# Side-chain requirements of a nanobody against a Gordonia HNH endonuclease

The target is an HNH endonuclease from Gordonia.

Target sequence: MLGEHSTPITAPDDGNGNGNGNGNGNGHPRPSGLIVVTNRGPAPPADPTGHGGHQHPPPGAWTYAPSARLRNQILHSDHTCRYPLCSRPSHECELDHLVKFDHADPSAGGWTVALNLIPLCTPDHHRKHQALWTPTMHTDRTITWHNPTTGQDITTHPR

Starting nanobody, numbered sequentially rather than by an antibody scheme: QVQLQESGGGLVQAGGSLRLSCAASGITISDYNVAWYRQTPGKQRERIAIIFLGGGTDYVDSVKGRFTISRDDAKNTMYLQMNSLIPEDTAVYYCNLKRYTWIGPEKFWGRGTQVTVSS

The predicted pose of the binder on its target:
């Protein structure tokens, strides 16, 4: 059984009330040899606007820099850079918006909320401009990375 | 291929009304901020109305209360209802879609439609 098998991020202060289930190979710790999990499919994709499923902006959503509390929440969930195959520790990373923040008009861009932020190390921050991957965040912080040229998908989990 | 096609422009008397339409093909407008811009000769194109992705709206002061932006996602079309027109509203009107991706902005423009308001 996956005894610590699900360690989904919890983001109650950003107004996201979605309580993650304890299913599948999702968000963690999951067992070596991966003993049976509940039969749950992957968590649904987060809102593609980058608003994290919020109808109204929670405090700080329209400020570019995440609060210390929001940063700590994300670093507790994501212990490494979330670029595919990277293992650099997340405390060495900056938080990056998956849907870009609009400095002139924050309501028009992605918001500073947990489901729109990932740790990204400086080298991978540069690599993202090669446009190899299109990320899709899920409500359990699983990310599906799609390569539009090859059709390849890579799934990463919060660790 | 993405195309935005404006229609409904033309000549109208001051005090009159027009309804502009912008039909989108090759793209789904519900994924974008939708906006109307206008441009007079010699000036920069200005945004006059927007519906943000979150559903809020905004207008420049010169058109507030007279113009109304709307969208019909089922028809993949956005609109601008223009009431109480004045000669200063004479311009080329453009529809616009914009959103942000991980690597940068993604924007599309229509070809423009002329609105001329005679006194």
């Amino acid at each position: 059984m996956l005894g610590e098998h699900s360690t989904p991020i919890t983001a109650p202060d950003d107004g996201n009330g979605n309580g993650n289930g304890n299913g599948n190979g999702n968000g963690h710790p999951r067992p070596s040899g991966l003993i049976v999990v509940t039969n749950r499919g992957p968590a649904p994709p987060a809102d593609p606007t980058g608003h994290g499923g919020h109808q109204h902006p929670p405090p700080g959503a329209w400020t570019y820099a995440p609060s210390a509390r929001l940063r700590n929440q994300i670093l507790h969930s994501d212990h490494t850079c979330r670029y595919p195959l990277c293992s650099r520790p997340s405390h060495e990373c900056e938080l990056d918006h998956l849907v870009k923040f609009d400095h002139a008009d924050p309501s028009a861009g992605g918001w500073t909320v947990a489901l729109n932020l990932i740790p990204l190390c400086t080298p991978d921050h540069h690599r993202k401009h090669q446009a190899l991957w299109t990320p899709t965040m899920h409500t359990d912080r699983t990310i599906t990375w799609h390569n539009p040229t090859t059709g390849q998908d890579i799934t990463t989990h919060p660790r | 291929q993405v195309q935005l096609q404006e229609s409904g422009g033309g000549l109208v008397q001051a005090g009159g009304s027009l309804r502009l339409s912008c039909a989108a093909s090759g793209i789904t407008i519900s994924d974008y901020n939708v906006a109307w811009y206008r441009q007079t000769p010699g000036k920069q194109r200005e945004r006059i109305a927007i519906i943000f992705l979150g559903g809020g709206t905004d207008y420049v002061d010169s058109v507030k209360g007279r113009f109304t932006i709307s969208r019909d996602d089922a028809k993949n079309t956005m609109y601008l209802q223009m009431n109480s027109l004045i000669p200063e509203d004479t311009a080329v009107y453009y529809c616009n879609l914009k959103r942000y991706t991980w690597i940068g902005p993604e924007k599309f423009w229509g070809r423009g439609t002329q609105v001329t308001v005679s006194s």

All structures, and all judgments of whether an edit strengthens, weakens or preserves binding, are computed rather than measured.

## CDR3 and its neighbouring loops

Adding p.Thr101Val to the starting design, the initial baseline, is expected to weaken binding. The binder's Thr101, in CDR3, only grazes target Leu98, Val99 and Lys100. Valine, with a methyl in place of the hydroxyl, still brushes Leu98 and Lys100, while binder Ile103 gains packing against target Lys128. These small differences do not explain the loss.

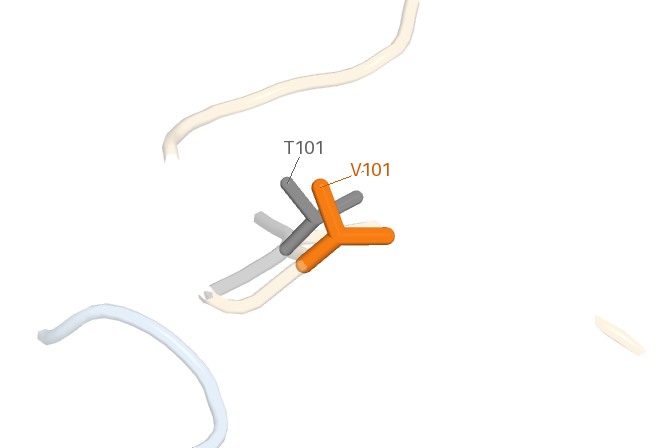
The p.Thr101Val site, with the old side chain gray and the new one orange; target residues, blue in other close-ups, are too distant to appear. Throughout, dashed lines are the polar contacts of just the one model drawn; some don't hold up in repeat predictions, and the text doesn't count them.

Predicted affinity following p.Asn33Tyr turns out far lower. In CDR1, Asn33 rests against target Ala108 and hydrogen-bonds to its backbone, whereas the tyrosine variant cannot be placed reliably on the target. A large ring probably does not fit where a short amide approaches the main chain so closely.

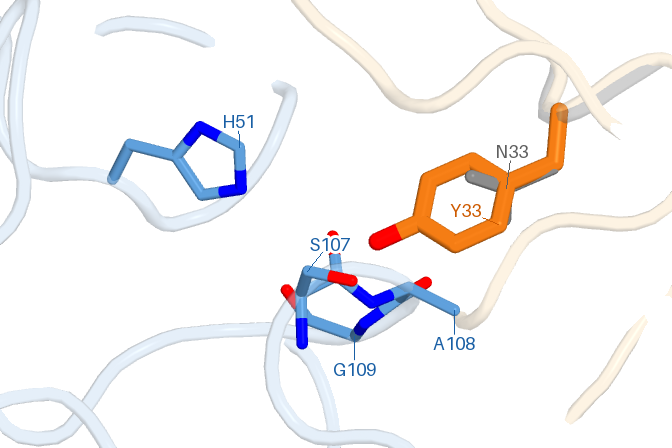
The p.Asn33Tyr variant laid onto the baseline pose, beside target His51, Ser107, Ala108 and Gly109.

Within the binding loops, p.Gly54Asn + p.Thr101Glu strongly disfavors modelled binding. Gly54, in CDR2, has no persistent target contact and Thr101 has only glancing ones, yet no dependable complex emerges once both are replaced. This variant alone cannot separate the two effects.

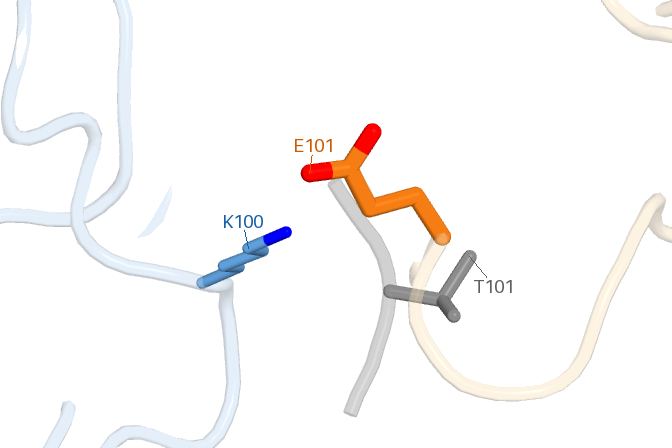
The p.Thr101Glu edit, with target Lys100.

As a variant of the baseline, p.Gly104Trp is predicted to bind about equally well. This CDR3 glycine lightly touches target Lys100, while the tryptophan lies against target Ala131. Binder Ile103 also gains packing with target Lys128 and Ala131, and binder Pro105 with target Lys100. The extra contact brings no evident advantage, and the edit is not retained.

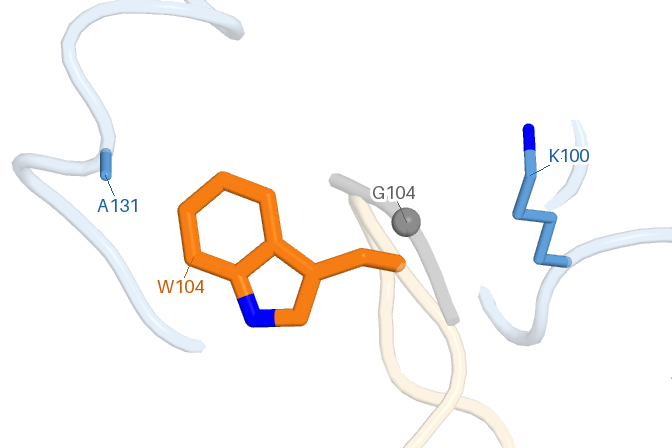
The p.Gly104Trp edit, with target Lys100 and Ala131.

If the binder undergoes p.Tyr100Asp + p.Trp102Ile, the complex is expected to form far less readily. Binder Tyr100 lies against target Lys100, Asp102 and Gly109 and hydrogen-bonds to that aspartate. Binder Trp102 nestles among target Tyr83, Leu98, Leu120, Lys128, Pro135 and Trp145, hydrogen-bonding to Asp96 and, through its backbone, to Leu98 and Lys128.

Without these CDR3 aromatics, no credible binding geometry is found. Isoleucine probably underfills the pocket, and the new aspartate may be repelled by target Asp102, although neither edit is isolated here.

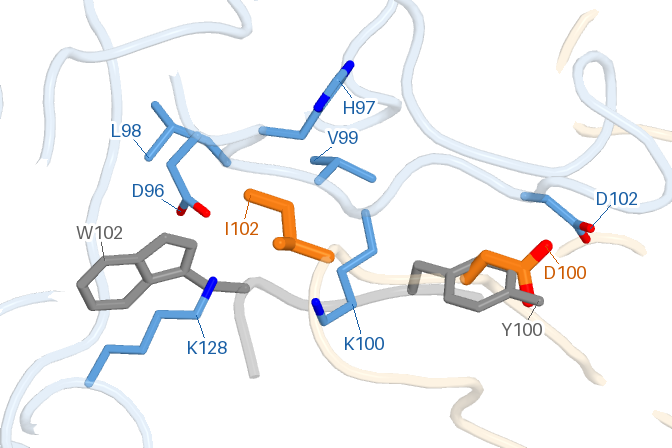
The p.Tyr100Asp + p.Trp102Ile variant laid onto the baseline pose, with target residues including Asp96, Leu98, Lys100, Asp102 and Lys128.

The takeaway for p.Gly104Asp is that predicted binding improves. The aspartate gives up glycine's light touch on target Lys100 and finds no steady partner, but contacts change elsewhere. Binder Asp31 and Arg99 now meet target Pro48, and binder Gly54 forms a main-chain hydrogen bond with target Ser107. Meanwhile, framework Arg47 loses its salt bridge to target Asp105, and binder Trp102 loses its packing with target Leu120 and its backbone bond to Lys128.

The benefit may therefore be indirect, perhaps through loop shape or charge. Removing a flexible glycine seems insufficient by itself, since tryptophan here is neutral. This variant becomes the baseline.

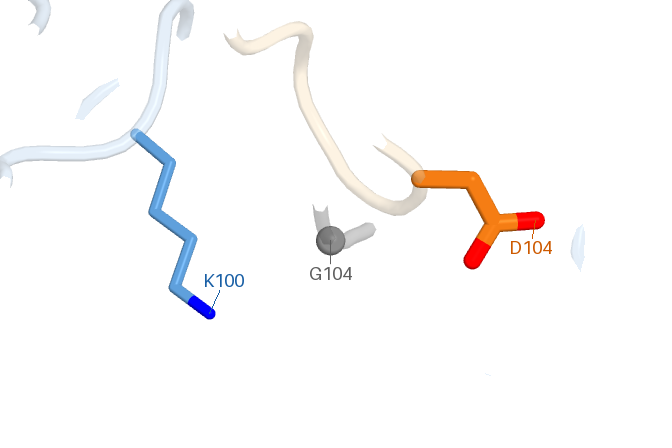
The p.Gly104Asp edit, with target Lys100.

## The CDR2 surface and the CDR3 backbone

Adding p.Leu53Asn to this baseline is predicted to make binding weaker. Leu53, in CDR2, leans on target Thr49, whereas asparagine only skims Pro48 and Thr49, and the binder shifts. Its Arg47 and Trp102 recover the contacts just lost, but its Asp31, Asn33 and Phe52 lose packing with target Pro48, Ala108 and Asp105, respectively. A nonpolar side chain seems to support this arrangement better than an amide, and leucine stays.

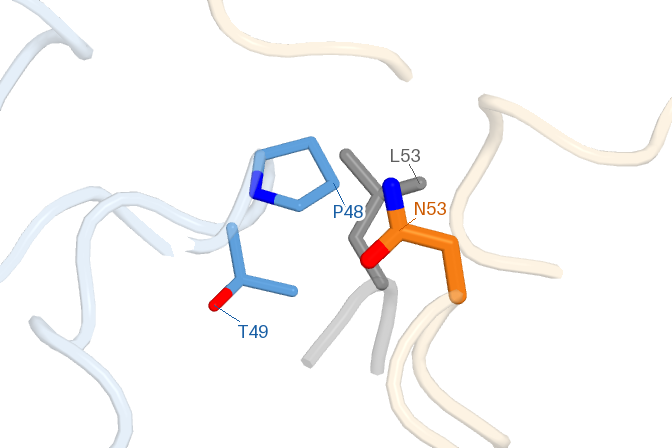
The p.Leu53Asn edit, with the earlier binder laid onto the new pose beside target Pro48 and Thr49.

Computed affinity following p.Thr101Glu alone turns out much lower. In the current baseline, binder Thr101 shares a main-chain hydrogen bond with target Lys100; with glutamate, the binder finds no well-defined position. Because valine is also unfavorable, the site may need a side chain that is both small and polar. Glutamate could likewise account for the earlier result with p.Gly54Asn, though that does not show the asparagine to be harmless.

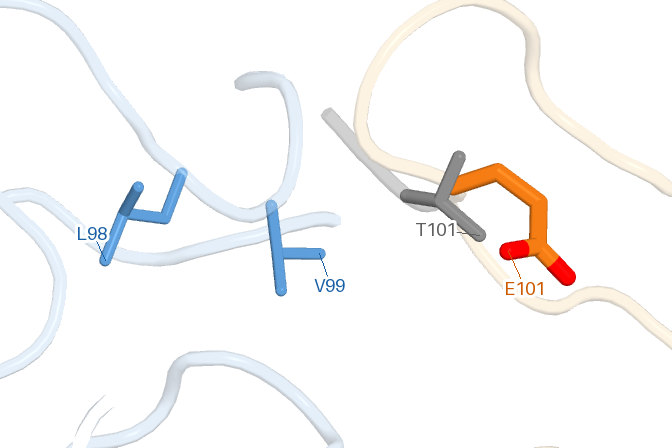
The p.Thr101Glu edit, with target Leu98 and Val99.

Within CDR2, p.Phe52Val favors predicted binding. Phenylalanine covers target Asp105, Ser107 and Ala108, and valine keeps the latter two. The bond from binder Gly54 to target Ser107 disappears, as does the packing of binder Arg99 against target Pro48. A compact hydrophobic group apparently suffices here, although the lost contacts do not explain an improvement. The edit joins p.Gly104Asp in the baseline.

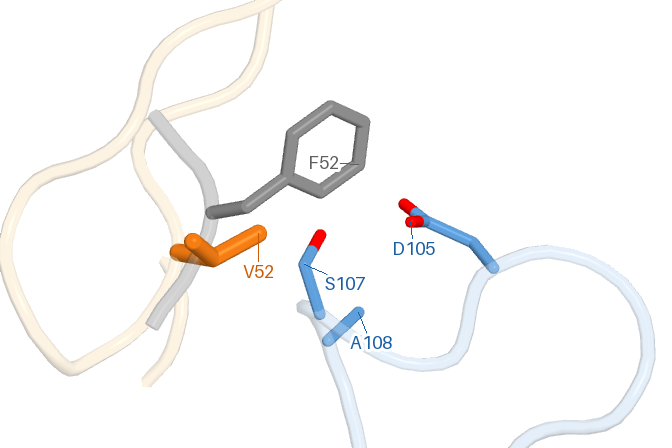
The p.Phe52Val edit, with target Asp105, Ser107 and Ala108.

## The site around binder Tyr100

As a variant of the new baseline, p.Tyr100Leu is predicted to be a far weaker binder. The tyrosine now contacts target Lys100, Asp102, Ala108 and Gly109 and still hydrogen-bonds to Asp102. Leucine keeps the packing with Lys100 and Asp102 but loses the rest. Hydrophobic bulk thus appears a poor substitute for a flat ring tipped with a hydroxyl.

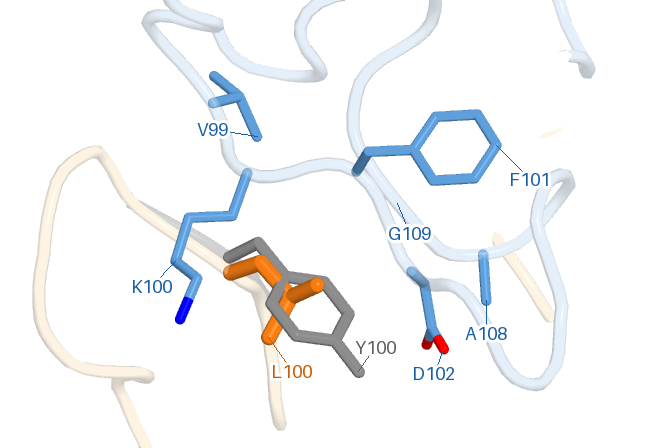
The p.Tyr100Leu edit, with target residues including Lys100, Asp102, Ala108 and Gly109.

If the binder undergoes p.Arg99Ala + p.Tyr100Trp, its modelled complex forms much less readily. Binder Arg99 has no lasting target contact in this baseline, so the direct interactions at stake belong to Tyr100. The variant has no trustworthy placement. Tryptophan is aromatic but wider, with its hydrogen-bond donor positioned differently, and may fit poorly; a role for the arginine in shaping the loop cannot be excluded.

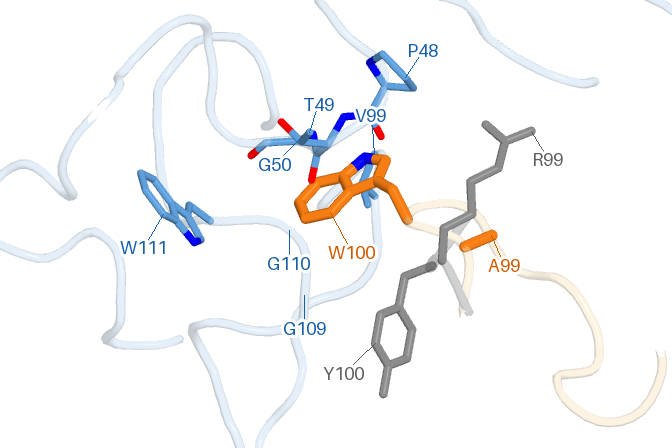
The p.Arg99Ala + p.Tyr100Trp variant laid onto the baseline pose, with target residues including Pro48, Thr49, Val99, Gly109 and Trp111.

For p.Tyr100Ile, the conclusion is that predicted binding deteriorates sharply. The tyrosine's bond to target Asp102 is impossible for isoleucine, and no convincing complex is obtained. Branching next to the backbone may also make it hard to occupy the space left by the ring.

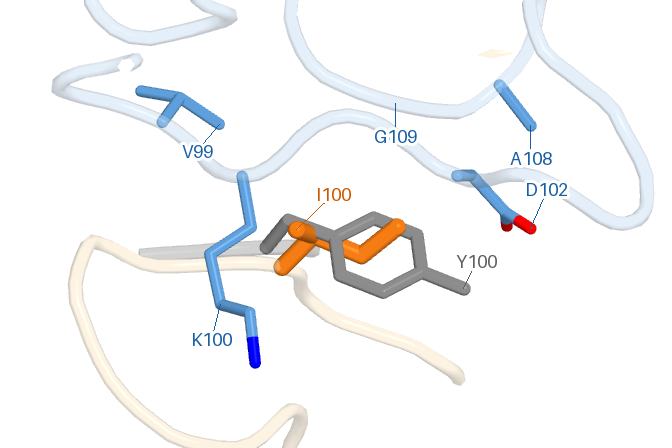
The p.Tyr100Ile edit, with target Val99, Lys100, Asp102, Ala108 and Gly109.

Introducing p.Tyr100Thr is expected to make binding far weaker. Again the binder's position is too uncertain for new contacts to be assigned. Threonine offers a hydroxyl, but probably holds it too near the backbone to reach target Asp102, and it has little of the ring's packing surface. The baseline keeps Tyr100.

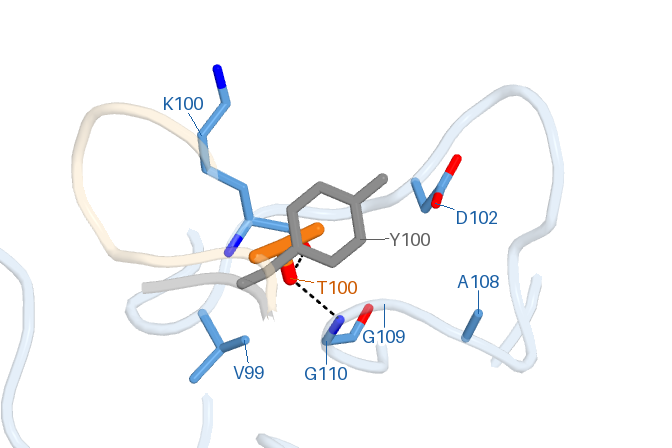
The p.Tyr100Thr edit, with target residues including Lys100, Asp102, Ala108 and Gly109.

## CDR2, the framework and the CDR3 turn

Predicted affinity following p.Val52Phe + p.Pro105Ala turns out higher. Where valine touches target Ser107 and Ala108, the restored phenylalanine lies against Thr49, His51 and Ala108, a different setting from its earlier one. In CDR3, Pro105 has no stable contact, and alanine just reaches target Lys100. Framework Tyr37 and Arg47 gain hydrogen bonds to target Asp105 and Ser107, respectively, and binder Lys98 meets target Ala108. Binder Asn33 gives up its bond to that alanine, and binder Leu53 its packing with target Thr49.

Replacing proline may let the loop settle differently and so open a new site for the ring, which would reconcile this result with the earlier preference for valine. Neither edit is tested alone on this baseline, and both are carried forward.

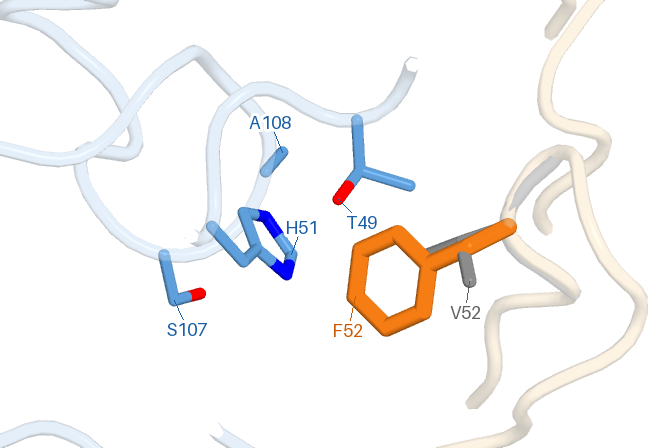
The p.Val52Phe edit, with the earlier binder laid onto the new pose beside target Thr49, His51, Ser107 and Ala108.

Within CDR3, p.Tyr100Asp + p.Ile103Leu heavily disfavors computed binding. The binder shifts, and of tyrosine's partners the aspartate retains only target Lys100. Binder Ile103 contacts target Lys128, His129 and Ala131, whereas leucine misses His129. The single edits at binder position 100 suggest that losing tyrosine could suffice, so the effect of leucine remains unresolved.

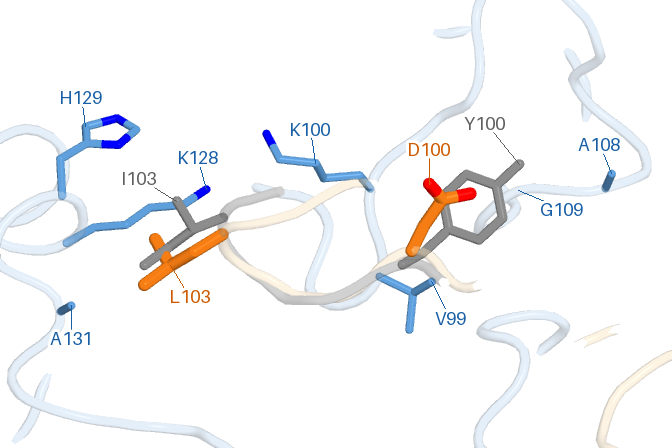
The p.Tyr100Asp + p.Ile103Leu edits, with target residues including Lys100, Ala108, Lys128, His129 and Ala131.

Relative to the same baseline, p.Ile103Pro + p.Ala105Gly is modelled as a much weaker binder. Proline keeps isoleucine's packing partners, while glycine loses alanine's faint contact with target Lys100. The main-chain hydrogen bonds from binder Thr101 to target Lys100 and from binder Trp102 to target Leu98 both vanish.

Gains elsewhere do not compensate: binder Asn33 bonds to target Ala108 again, binder Tyr100 reaches target Val99, and binder Lys98 trades its packing with Ala108 for a salt bridge to target Asp102. A constrained proline, a flexible glycine or both may distort the backbone pairing.

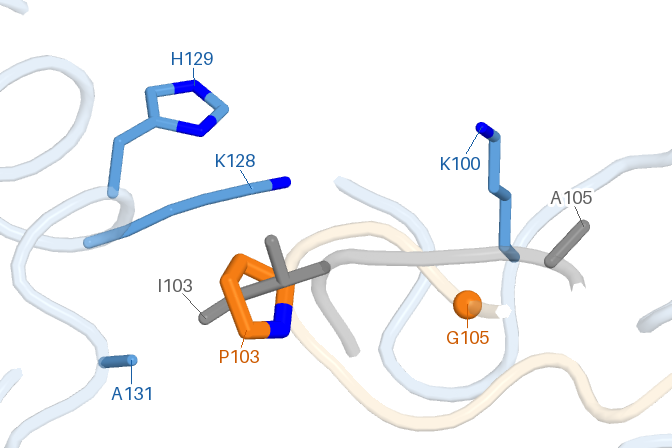
The p.Ile103Pro + p.Ala105Gly edits, with target Lys100, Lys128, His129 and Ala131.

## The interface as a whole

The best design carries p.Gly104Asp + p.Pro105Ala, with position 52 returned to phenylalanine. It is predicted to bind far better than the starting design, and its interface is modelled with confidence.

Final sequence: QVQLQESGGGLVQAGGSLRLSCAASGITISDYNVAWYRQTPGKQRERIAIIFLGGGTDYVDSVKGRFTISRDDAKNTMYLQMNSLIPEDTAVYYCNLKRYTWIDAEKFWGRGTQVTVSS

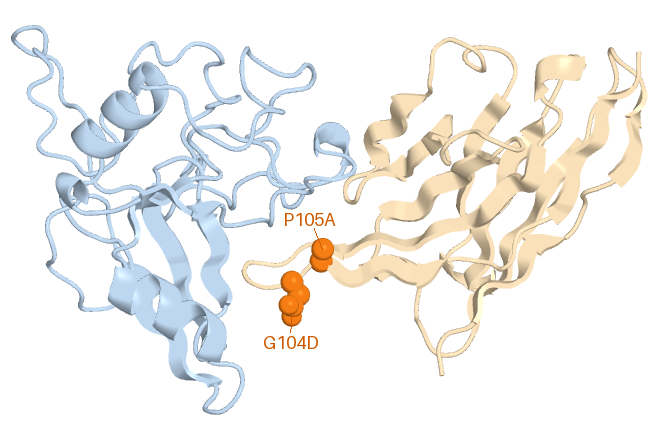
The final complex, with the target pale blue, the binder pale orange and the side chains that differ from the start as orange spheres.

The predictions favor a binder anchored by two CDR3 aromatics. Position 100 calls for tyrosine, whose ring and hydroxyl together engage the target around Asp102. Trp102 fills a largely hydrophobic pocket and bonds to target Asp96, although its importance is inferred mainly from contacts, since it is never replaced alone. Beside them, Thr101 pairs with the target backbone and the aliphatic Ile103 covers target Lys128, His129 and Ala131. Aspartate at binder position 104 is favored, as is alanine at 105 in combination with Phe52, though neither makes substantial contact.

Around this core, binder position 52 suits a hydrophobic side chain whose preferred size depends on context. Polar residues complement the target's acidic loop: binder Tyr37 and Arg47 engage target Asp105, and binder Lys107 forms a salt bridge with target Asp102. In the binder, the predictions argue against replacing Tyr100, placing tyrosine at 33, asparagine at 53, or valine or glutamate at 101, and combining proline at 103 with glycine at 105.